The target was a Cupin 2 conserved barrel domain protein from Actinomycetes, possibly a single domain of it.

Target sequence: MPTTPMKSLHELGQELVTRAHEASSGRAAATLNADHRSLKQLVLALRAGSALSEHENPGQATLQLLSGTATVSTAEMTWHGSAGDYLVIPDRKHDLRAVSDAVVMLTFVKDANRPEPPAAADLRSDT

Starting nanobody, numbered sequentially along the chain: DVQLQASGGGSVQAGGSLRLSCVASQNLSDFFYIGWYRQVPGSQRERVALIFFAFDILAGSVEGRFTISRDNAKNSIYLQMNNLKPEDSAVYYCRATFRSPYWGQGTQVTVSS

In silico complex, binder last:
Amino acid sequence: MPTTPMKSLHELGQELVTRAHEASSGRAAATLNADHRSLKQLVLALRAGSALSEHENPGQATLQLLSGTATVSTAEMTWHGSAGDYLVIPDRKHDLRAVSDAVVMLTFVKDANRPEPPAAADLRSDT
Amino acid sequence: DVQLQASGGGSVQAGGSLRLSCVASQNLSDFFYIGWYRQVPGSQRERVALIFFAFDILAGSVEGRFTISRDNAKNSIYLQMNNLKPEDSAVYYCRATFRSPYWGQGTQVTVSS
Repeated sequence: MPTTPMKSLHELGQELVTRAHEASSGRAAATLNADHRSLKQLVLALRAGSALSEHENPGQATLQLLSGTATVSTAEMTWHGSAGDYLVIPDRKHDLRAVSDAVVMLTFVKDANRPEPPAAADLRSDT
Repeated sequence: DVQLQASGGGSVQAGGSLRLSCVASQNLSDFFYIGWYRQVPGSQRERVALIFFAFDILAGSVEGRFTISRDNAKNSIYLQMNNLKPEDSAVYYCRATFRSPYWGQGTQVTVSS
């Protein structure tokens, strides 16, 4: 749901970092487009040492690191990132951990317009 | 440690409705990943509904029939299942992630033709 034509992700990120330090979870997030369309985006701040613990993607997903430093890890690999870095998030269980206070933009799409799939093909938890 | 208690399963005829509930032992407002999964014997557990931060995501096979929601005041997560089909028969599990993932016990849903 866009309400303005231009938004400062830098200023939003600074506000979210402040909120992340106040939150028991060590994180704070704001949606950028929360309509019913396929493209979904949010900005997430994590205070240093906080994480989105092991989870699967909500859909096909990318991460843009807007400020700070963070890691993304699967069972097999760890990627280290700093501001300006970009990652296609692996379609498997992963965590996202802030090394410093970090701000990321998460973008994901749901593949919702496919014809009725074969049983279980598009709903398997590990694919 | 977070405990999740799922309930609301049962038997229903095709076209019917059920509402599954999952009660958490602590405040749900801090959870970023809240979902319902289902499993048929001999198959992998599959995700059917997810709340990811502020976004509701439904599997294509249940979109338009199922709705996921939460009530933070009651520390509860719901799956409203309408127009149920025999292929929806499964054990349903709730899952929520705060600092680590937590799973509820399964609740059986059986849809007869």

All structures and effects on binding described here were computational predictions, not measurements.

The first mutant, p.Ala54Glu, replaced a CDR2 alanine that only grazed target Thr31. Benchmarked against the starting sequence, it ranked higher for predicted binding and became the parent sequence. The glutamate lay against Thr31, which suggested that a longer side chain could reach polar surface that a methyl group left unused.

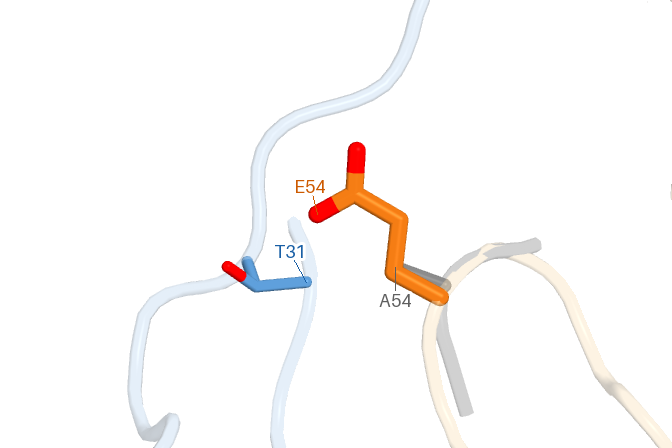
The p.Ala54Glu mutation beside target Thr31, with the old side chain in gray, the new one in orange and target residues in blue. These views use one predicted model apiece and draw its polar contacts as dashes; a bond that most other predictions lack is treated as absent in the text.

The mutation p.Phe55Leu changed a CDR2 ring that rested against target Thr31, Lys40, Gln41, Leu42 and Phe108. Grafting it onto the parent sequence loosened the predicted grip, and it was set aside. Leucine kept Thr31, Lys40 and Phe108 but lost the other two, and binder Tyr37 lost its hydrogen bond to target Glu56. With these neighbours, the smaller side chain probably covered too little of the patch.

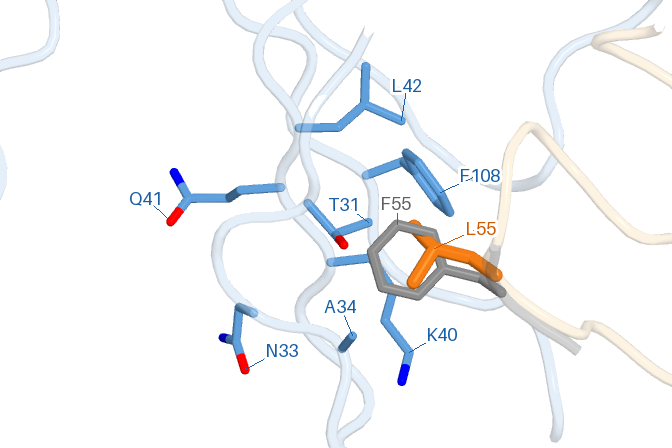
The p.Phe55Leu mutation among target Thr31, Lys40, Gln41, Leu42 and Phe108.

In CDR3, p.Phe98Ile replaced a ring lying against target Ser25. Predicted affinity was compromised, and the parent sequence stood. Isoleucine made a backbone hydrogen bond to target Ser53 but gave up Ser25, apparently offering this polar region no useful side-chain contact in return.

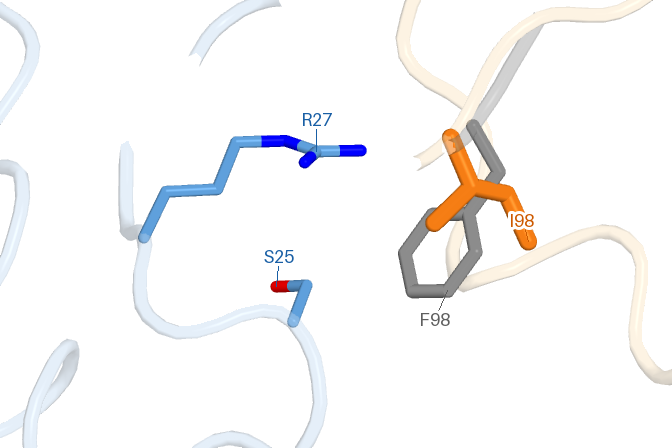
The p.Phe98Ile mutation near target Ser25 and Arg27.

The CDR1 mutation p.Phe32Leu removed a ring that touched target Arg27, Leu52 and His55. The mutant ranked far below the parent sequence for predicted binding and was dropped. It could not be placed reliably on the target, so its contacts were unknown. An aromatic face can lie against both arginine and histidine, a role that leucine may have filled poorly.

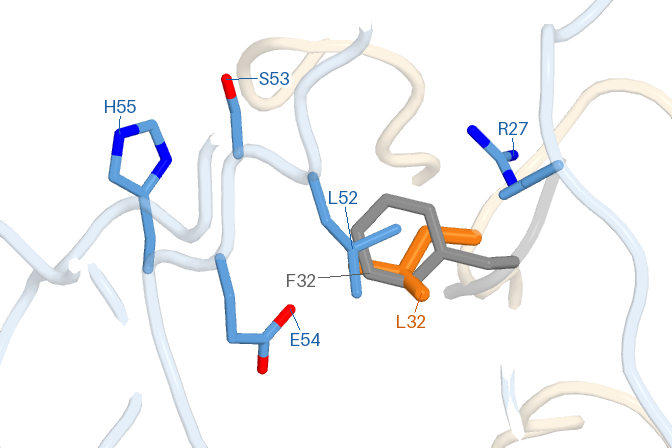
The p.Phe32Leu mutation with target Arg27, Leu52 and His55.

Next door, p.Tyr33Phe removed the hydroxyl from a tyrosine that contacted target His55 and hydrogen-bonded to target Glu56. The change weakened the modelled hold and was not kept. The ring still met His55, but the bond to Glu56 was gone, as was one from binder Arg95 to the backbone of target Glu54. Small packing gains elsewhere seemingly did not repay these polar losses.

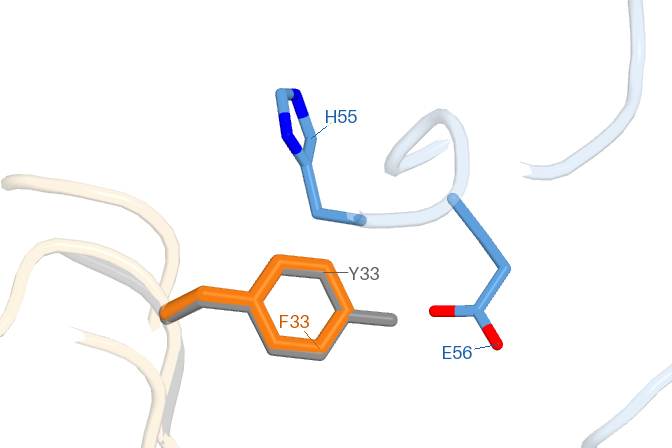
The p.Tyr33Phe mutation beside target His55 and Glu56.

The mutation p.Phe98Glu put an acid in place of the CDR3 ring that touched target Ser25. Predicted affinity improved, and this mutant became the parent sequence. Glutamate formed a salt bridge with target Arg27 and a backbone hydrogen bond to target Ser53. Because isoleucine had made the same backbone bond without benefit, the complementary charge was the likelier source of the gain.

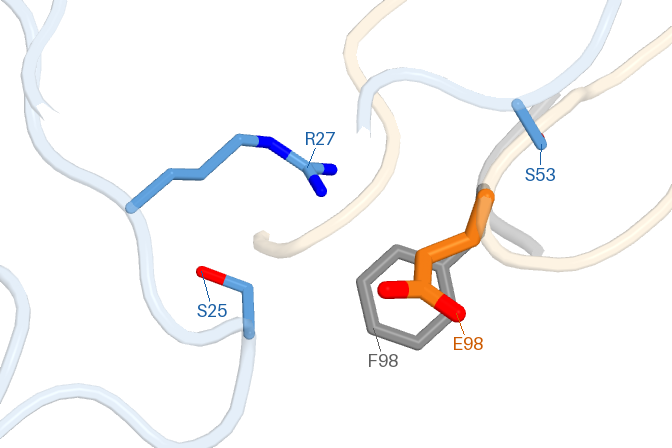
The p.Phe98Glu mutation with target Ser25, Arg27 and Ser53.

With p.Tyr33Ile, a branched aliphatic residue replaced the tyrosine that engaged target His55 and Glu56. Set against the parent sequence, it ranked lower for predicted binding and was discarded. Isoleucine kept His55 but could not hydrogen-bond to Glu56. Binder Asp30 also lost target Ser24 and Ser25, and binder Leu50 lost target Pro58, so the cost may have spread beyond the mutated site.

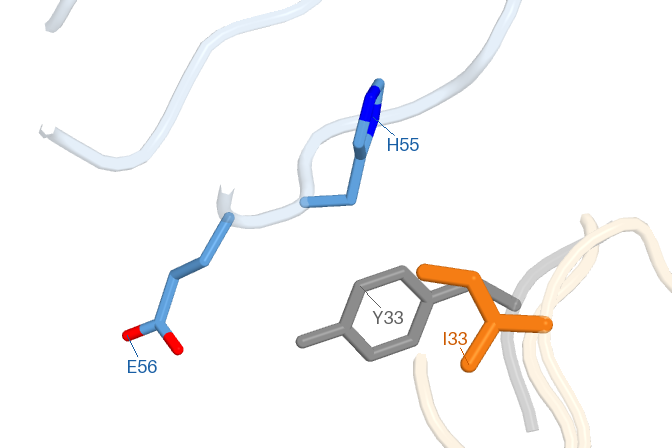
The p.Tyr33Ile mutation beside target His55 and Glu56.

The mutant p.Tyr33Ala/p.Phe55Leu/p.Glu98Asp shortened a side chain in each CDR. Tyr33 had engaged target His55 and Glu56, Phe55 had covered target Thr31, Lys40, Leu42 and Phe108, and Glu98 had paired with target Arg27. Together the mutations greatly loosened the predicted grip, and none was kept. The nanobody shifted, Ala33 made no lasting contact and Leu55 lost Leu42, while Asp98 preserved the salt bridge. Binder Glu54 also lost a hydrogen bond to target Thr31. Thinning two packing sites at once was a plausible cause, though no single mutation could be blamed.

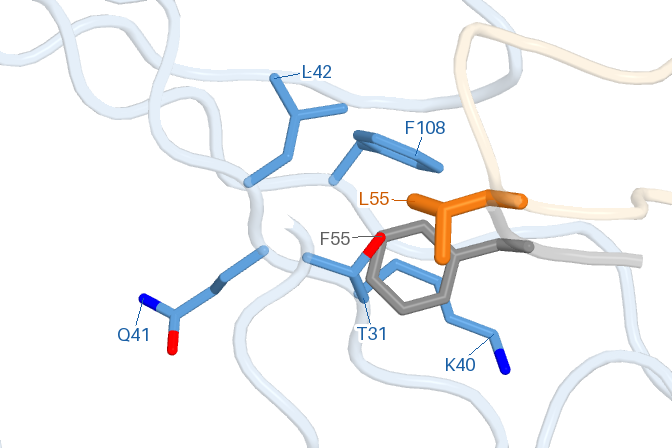
The p.Phe55Leu mutation of this mutant, with target Thr31, Lys40, Leu42 and Phe108.

The mutation p.Tyr33Phe was then tested in the parent carrying Glu98, where the tyrosine still met target His55 and Glu56. Computed affinity was compromised, and tyrosine stayed. Phenylalanine touched both residues but could not hydrogen-bond to Glu56, and binder Glu54 lost its bond to target Thr31. Agreement across two backgrounds suggested that a ring in this position benefited from its hydroxyl.

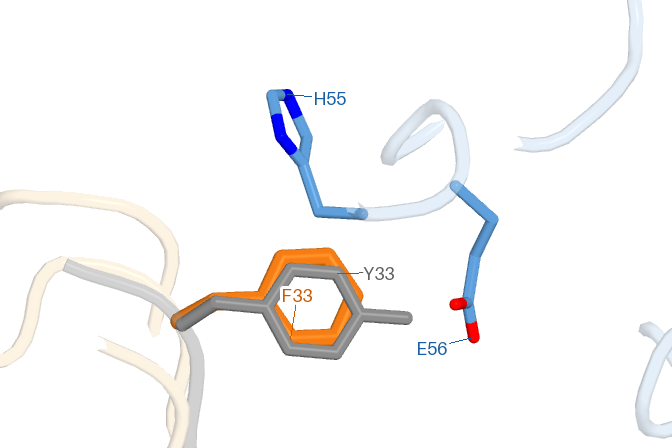
The p.Tyr33Phe mutation with target His55 and Glu56.

In CDR3, p.Arg99Lys exchanged a basic residue whose backbone hydrogen-bonded to target Ser53. The mutant ranked about level with the parent sequence for predicted binding, and arginine was retained. Lysine made the same bond, as might be expected of a contact that did not involve the side chain.

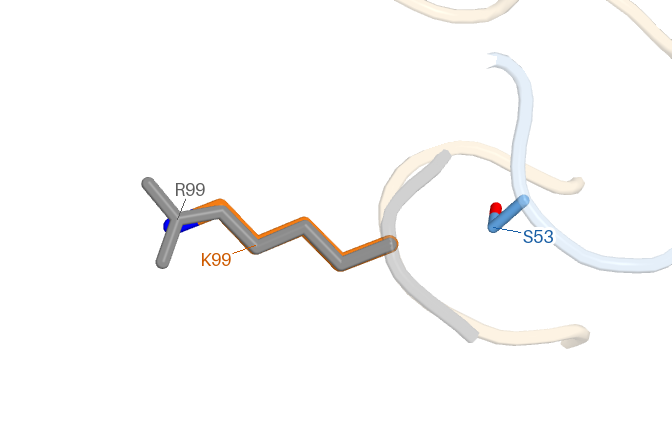
The p.Arg99Lys mutation near target Ser53.

The mutant p.Phe53Leu/p.Phe55Pro/p.Leu58Phe reworked CDR2. Phe53 had sat against target Ala29, Leu42, Leu44 and Leu52, Phe55 against target Thr31, Lys40, Leu42 and Phe108, and Leu58 had made no consistent contact. Introducing the set weakened the predicted hold, and the parent sequence was unchanged. In a shifted pose, Leu53 kept the three leucines but lost Ala29, Pro55 had no stable partner, and Phe58 only brushed target Lys40 and Lys110. The added ring probably could not replace two that had covered the target's strands, although the individual effects were not separated.

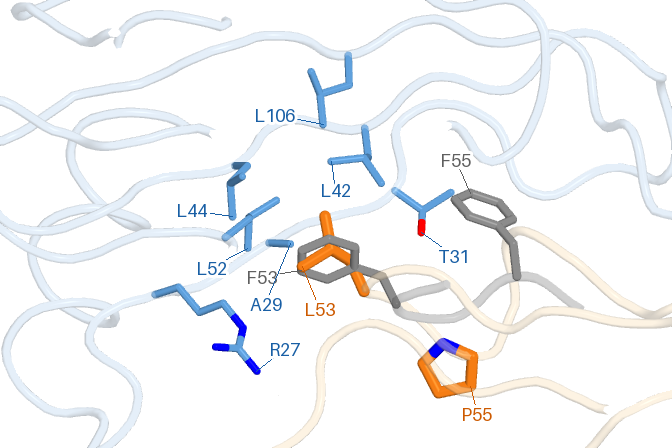
The p.Phe53Leu and p.Phe55Pro mutations with target Ala29, Thr31, Leu42, Leu44 and Leu52.

The mutant p.Phe55Leu/p.Ile57Phe/p.Thr97Ile combined changes in CDR2 and CDR3. Phe55 had contacted target Thr31, Lys40, Leu42 and Phe108, Ile57 had contacted target Pro58, Phe108 and Lys110, and Thr97 had skimmed target Ser53 and Glu54. Predicted affinity improved, and all three entered the parent sequence. Leu55 now met target Ala34, Lys40, Leu42 and Phe108, Phe57 met Lys40, Pro58 and Phe108, and Ile97 reached target His55. Binder Phe52 also gained target Leu42 and His55. Since p.Phe55Leu alone had lowered predicted binding, its companions presumably compensated, perhaps by moving aromatic bulk along the loop or by adding nonpolar cover at His55.

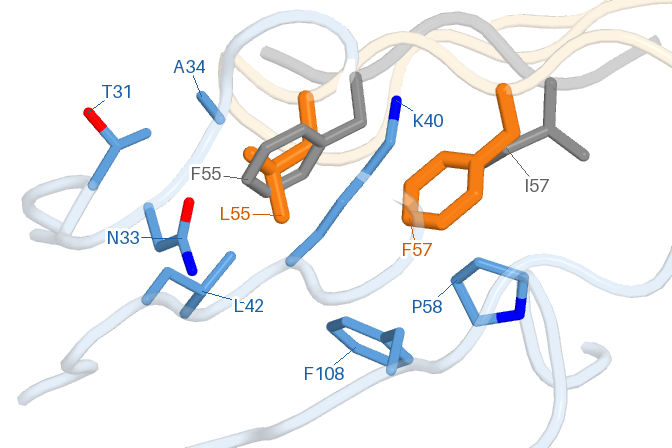
The p.Phe55Leu and p.Ile57Phe mutations with target Ala34, Lys40, Leu42, Pro58 and Phe108.

In this new background, p.Phe32Leu replaced the ring still touching target Arg27, Leu52 and His55. Compared with the parent sequence, the mutant ranked far lower for predicted binding and was rejected. Leucine retained Leu52 and His55 but lost Arg27, and a salt bridge gained between binder Arg95 and target Glu56 did not rescue it. This pointed to the meeting of ring and arginine, possibly a cation–π interaction, as an important contact.

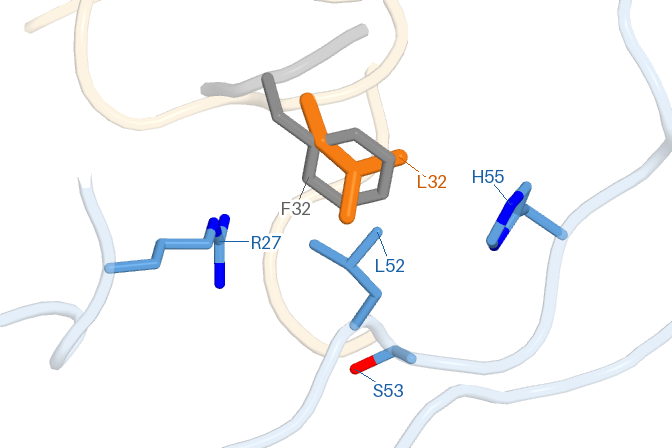
The p.Phe32Leu mutation with target Arg27, Leu52, Ser53 and His55.

The mutation p.Phe53Asp placed a charge where a CDR2 ring had nestled among target Arg27, Ala29, Leu42, Leu44 and Leu52. It loosened the modelled grip and was not carried forward. Aspartate made only glancing contact with the first three, the pose moved, and binder Tyr37 and Arg47 lost their bonds to target Glu56. Despite the nearby arginine, the site was mostly hydrophobic and probably a poor home for a short carboxylate.

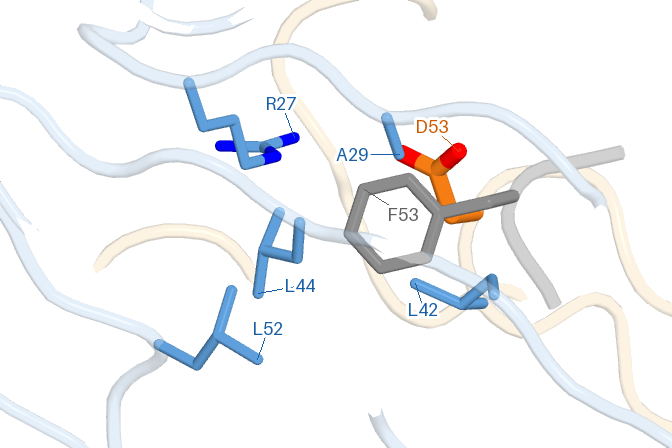
The p.Phe53Asp mutation among target Arg27, Ala29, Leu42, Leu44 and Leu52.

The CDR2 mutant p.Leu50Val/p.Leu55Tyr/p.Phe57Leu altered Leu50, which touched target Pro58, Leu55, which touched target Ala34, Lys40, Leu42 and Phe108, and Phe57, which touched target Lys40, Pro58 and Phe108. Predicted affinity was severely compromised, and the parent sequence stood. Tyr55 made extensive contacts, including hydrogen bonds to target Asn33 and the backbone of target Gln41, while Leu57 traded Lys40 for target Lys110. However, Val50 and binder Arg47 both lost Pro58, and binder Tyr37 lost its bond to target Glu56. Weaker support for that target loop may have outweighed the new bonds, but the mutations were not tested singly.

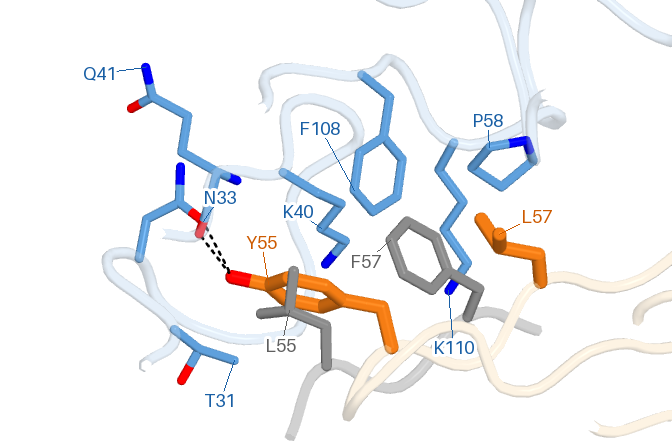
The p.Leu55Tyr and p.Phe57Leu mutations with target Asn33, Lys40, Gln41, Pro58, Phe108 and Lys110.

With p.Leu55Ala, the side chain lying against target Ala34, Lys40, Leu42 and Phe108 was cut to a methyl group. Benchmarked against the parent sequence, it ranked lower for predicted binding, so leucine remained. Alanine scarcely reached Lys40, although binder Asp56 gained a salt bridge to that residue. The position evidently still needed hydrophobic bulk, even with a ring at binder position 57.

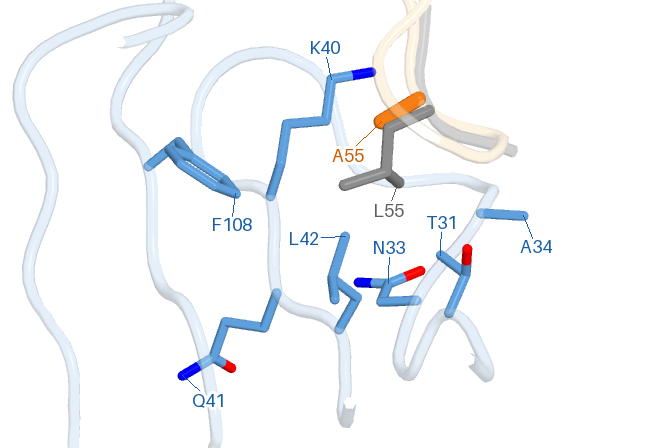
The p.Leu55Ala mutation with target Ala34, Lys40, Leu42 and Phe108.

The mutant p.Tyr33Asp/p.Glu54Gly/p.Arg99Lys changed Tyr33, which engaged target His55 and Glu56, Glu54, which by now only grazed target Thr31, and Arg99, whose backbone bonded to target Ser53. Grafting these onto the parent sequence left the predicted grip about the same, and they were not adopted. Each new residue made only faint contact with the old partners, and binder Tyr37 and Arg47 lost their bonds to Glu56. Binder Arg95 no longer sat close to the like-charged target Lys93, which may have offered some relief, but the contacts did not fully explain the tolerance. Neither Tyr33 nor Glu54 appeared indispensable in this combination.

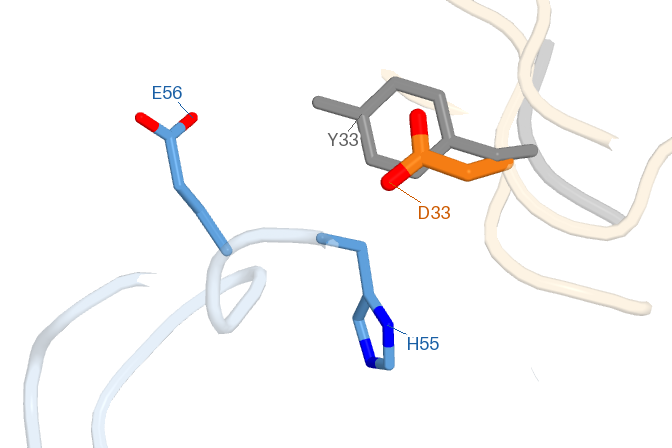
The p.Tyr33Asp mutation of this mutant, beside target His55 and Glu56.

The best design overall was p.Ala54Glu/p.Phe55Leu/p.Ile57Phe/p.Thr97Ile/p.Phe98Glu. It ranked far above the starting nanobody for predicted binding, and its interface was modelled with confidence.

Final sequence: DVQLQASGGGSVQAGGSLRLSCVASQNLSDFFYIGWYRQVPGSQRERVALIFFELDFLAGSVEGRFTISRDNAKNSIYLQMNNLKPEDSAVYYCRAIERSPYWGQGTQVTVSS

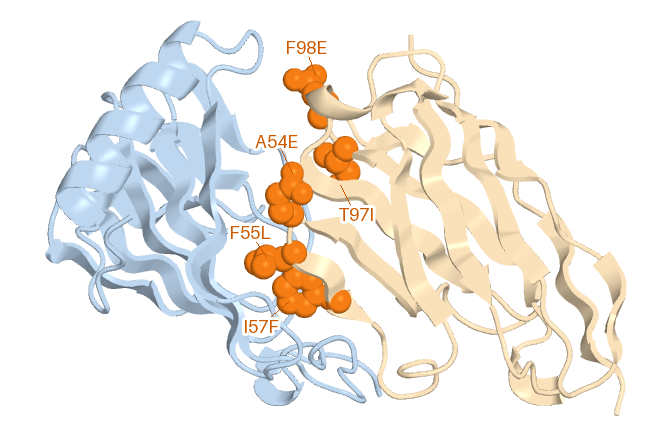
The final complex, with the target in pale blue, the binder in pale orange and side chains that differ from the start as orange spheres.

The predictions favored a binder that covered the target's hydrophobic strands and secured the adjoining loop. Binder Phe32, against target Arg27, Leu52 and His55, appeared to need its aromatic ring. Binder Phe52 and Phe53 spread over target Leu42, Leu44, Leu52, Leu106 and Phe108, with position 53 preferring a large nonpolar residue to an acid. Binder positions 55 and 57 called for hydrophobic bulk near target Lys40 and Phe108, and leucine with phenylalanine served best when accompanied by Ile97 against target His55. Target Glu56 was held by binder Tyr33, Tyr37 and Arg47, and target Pro58 by binder Arg47, Leu50, Phe52 and Phe57.

At the margins, the predictions favored glutamate at binder positions 54 and 98, although the close contact with target Thr31 and the salt bridge to target Arg27 did not persist in the final model. Binder position 99 accepted either arginine or lysine. The changes to avoid were leucine at binder position 32, an acid at 53, a very small residue at 55, a purely nonpolar replacement for Tyr33, and combinations that stripped packing from target Pro58.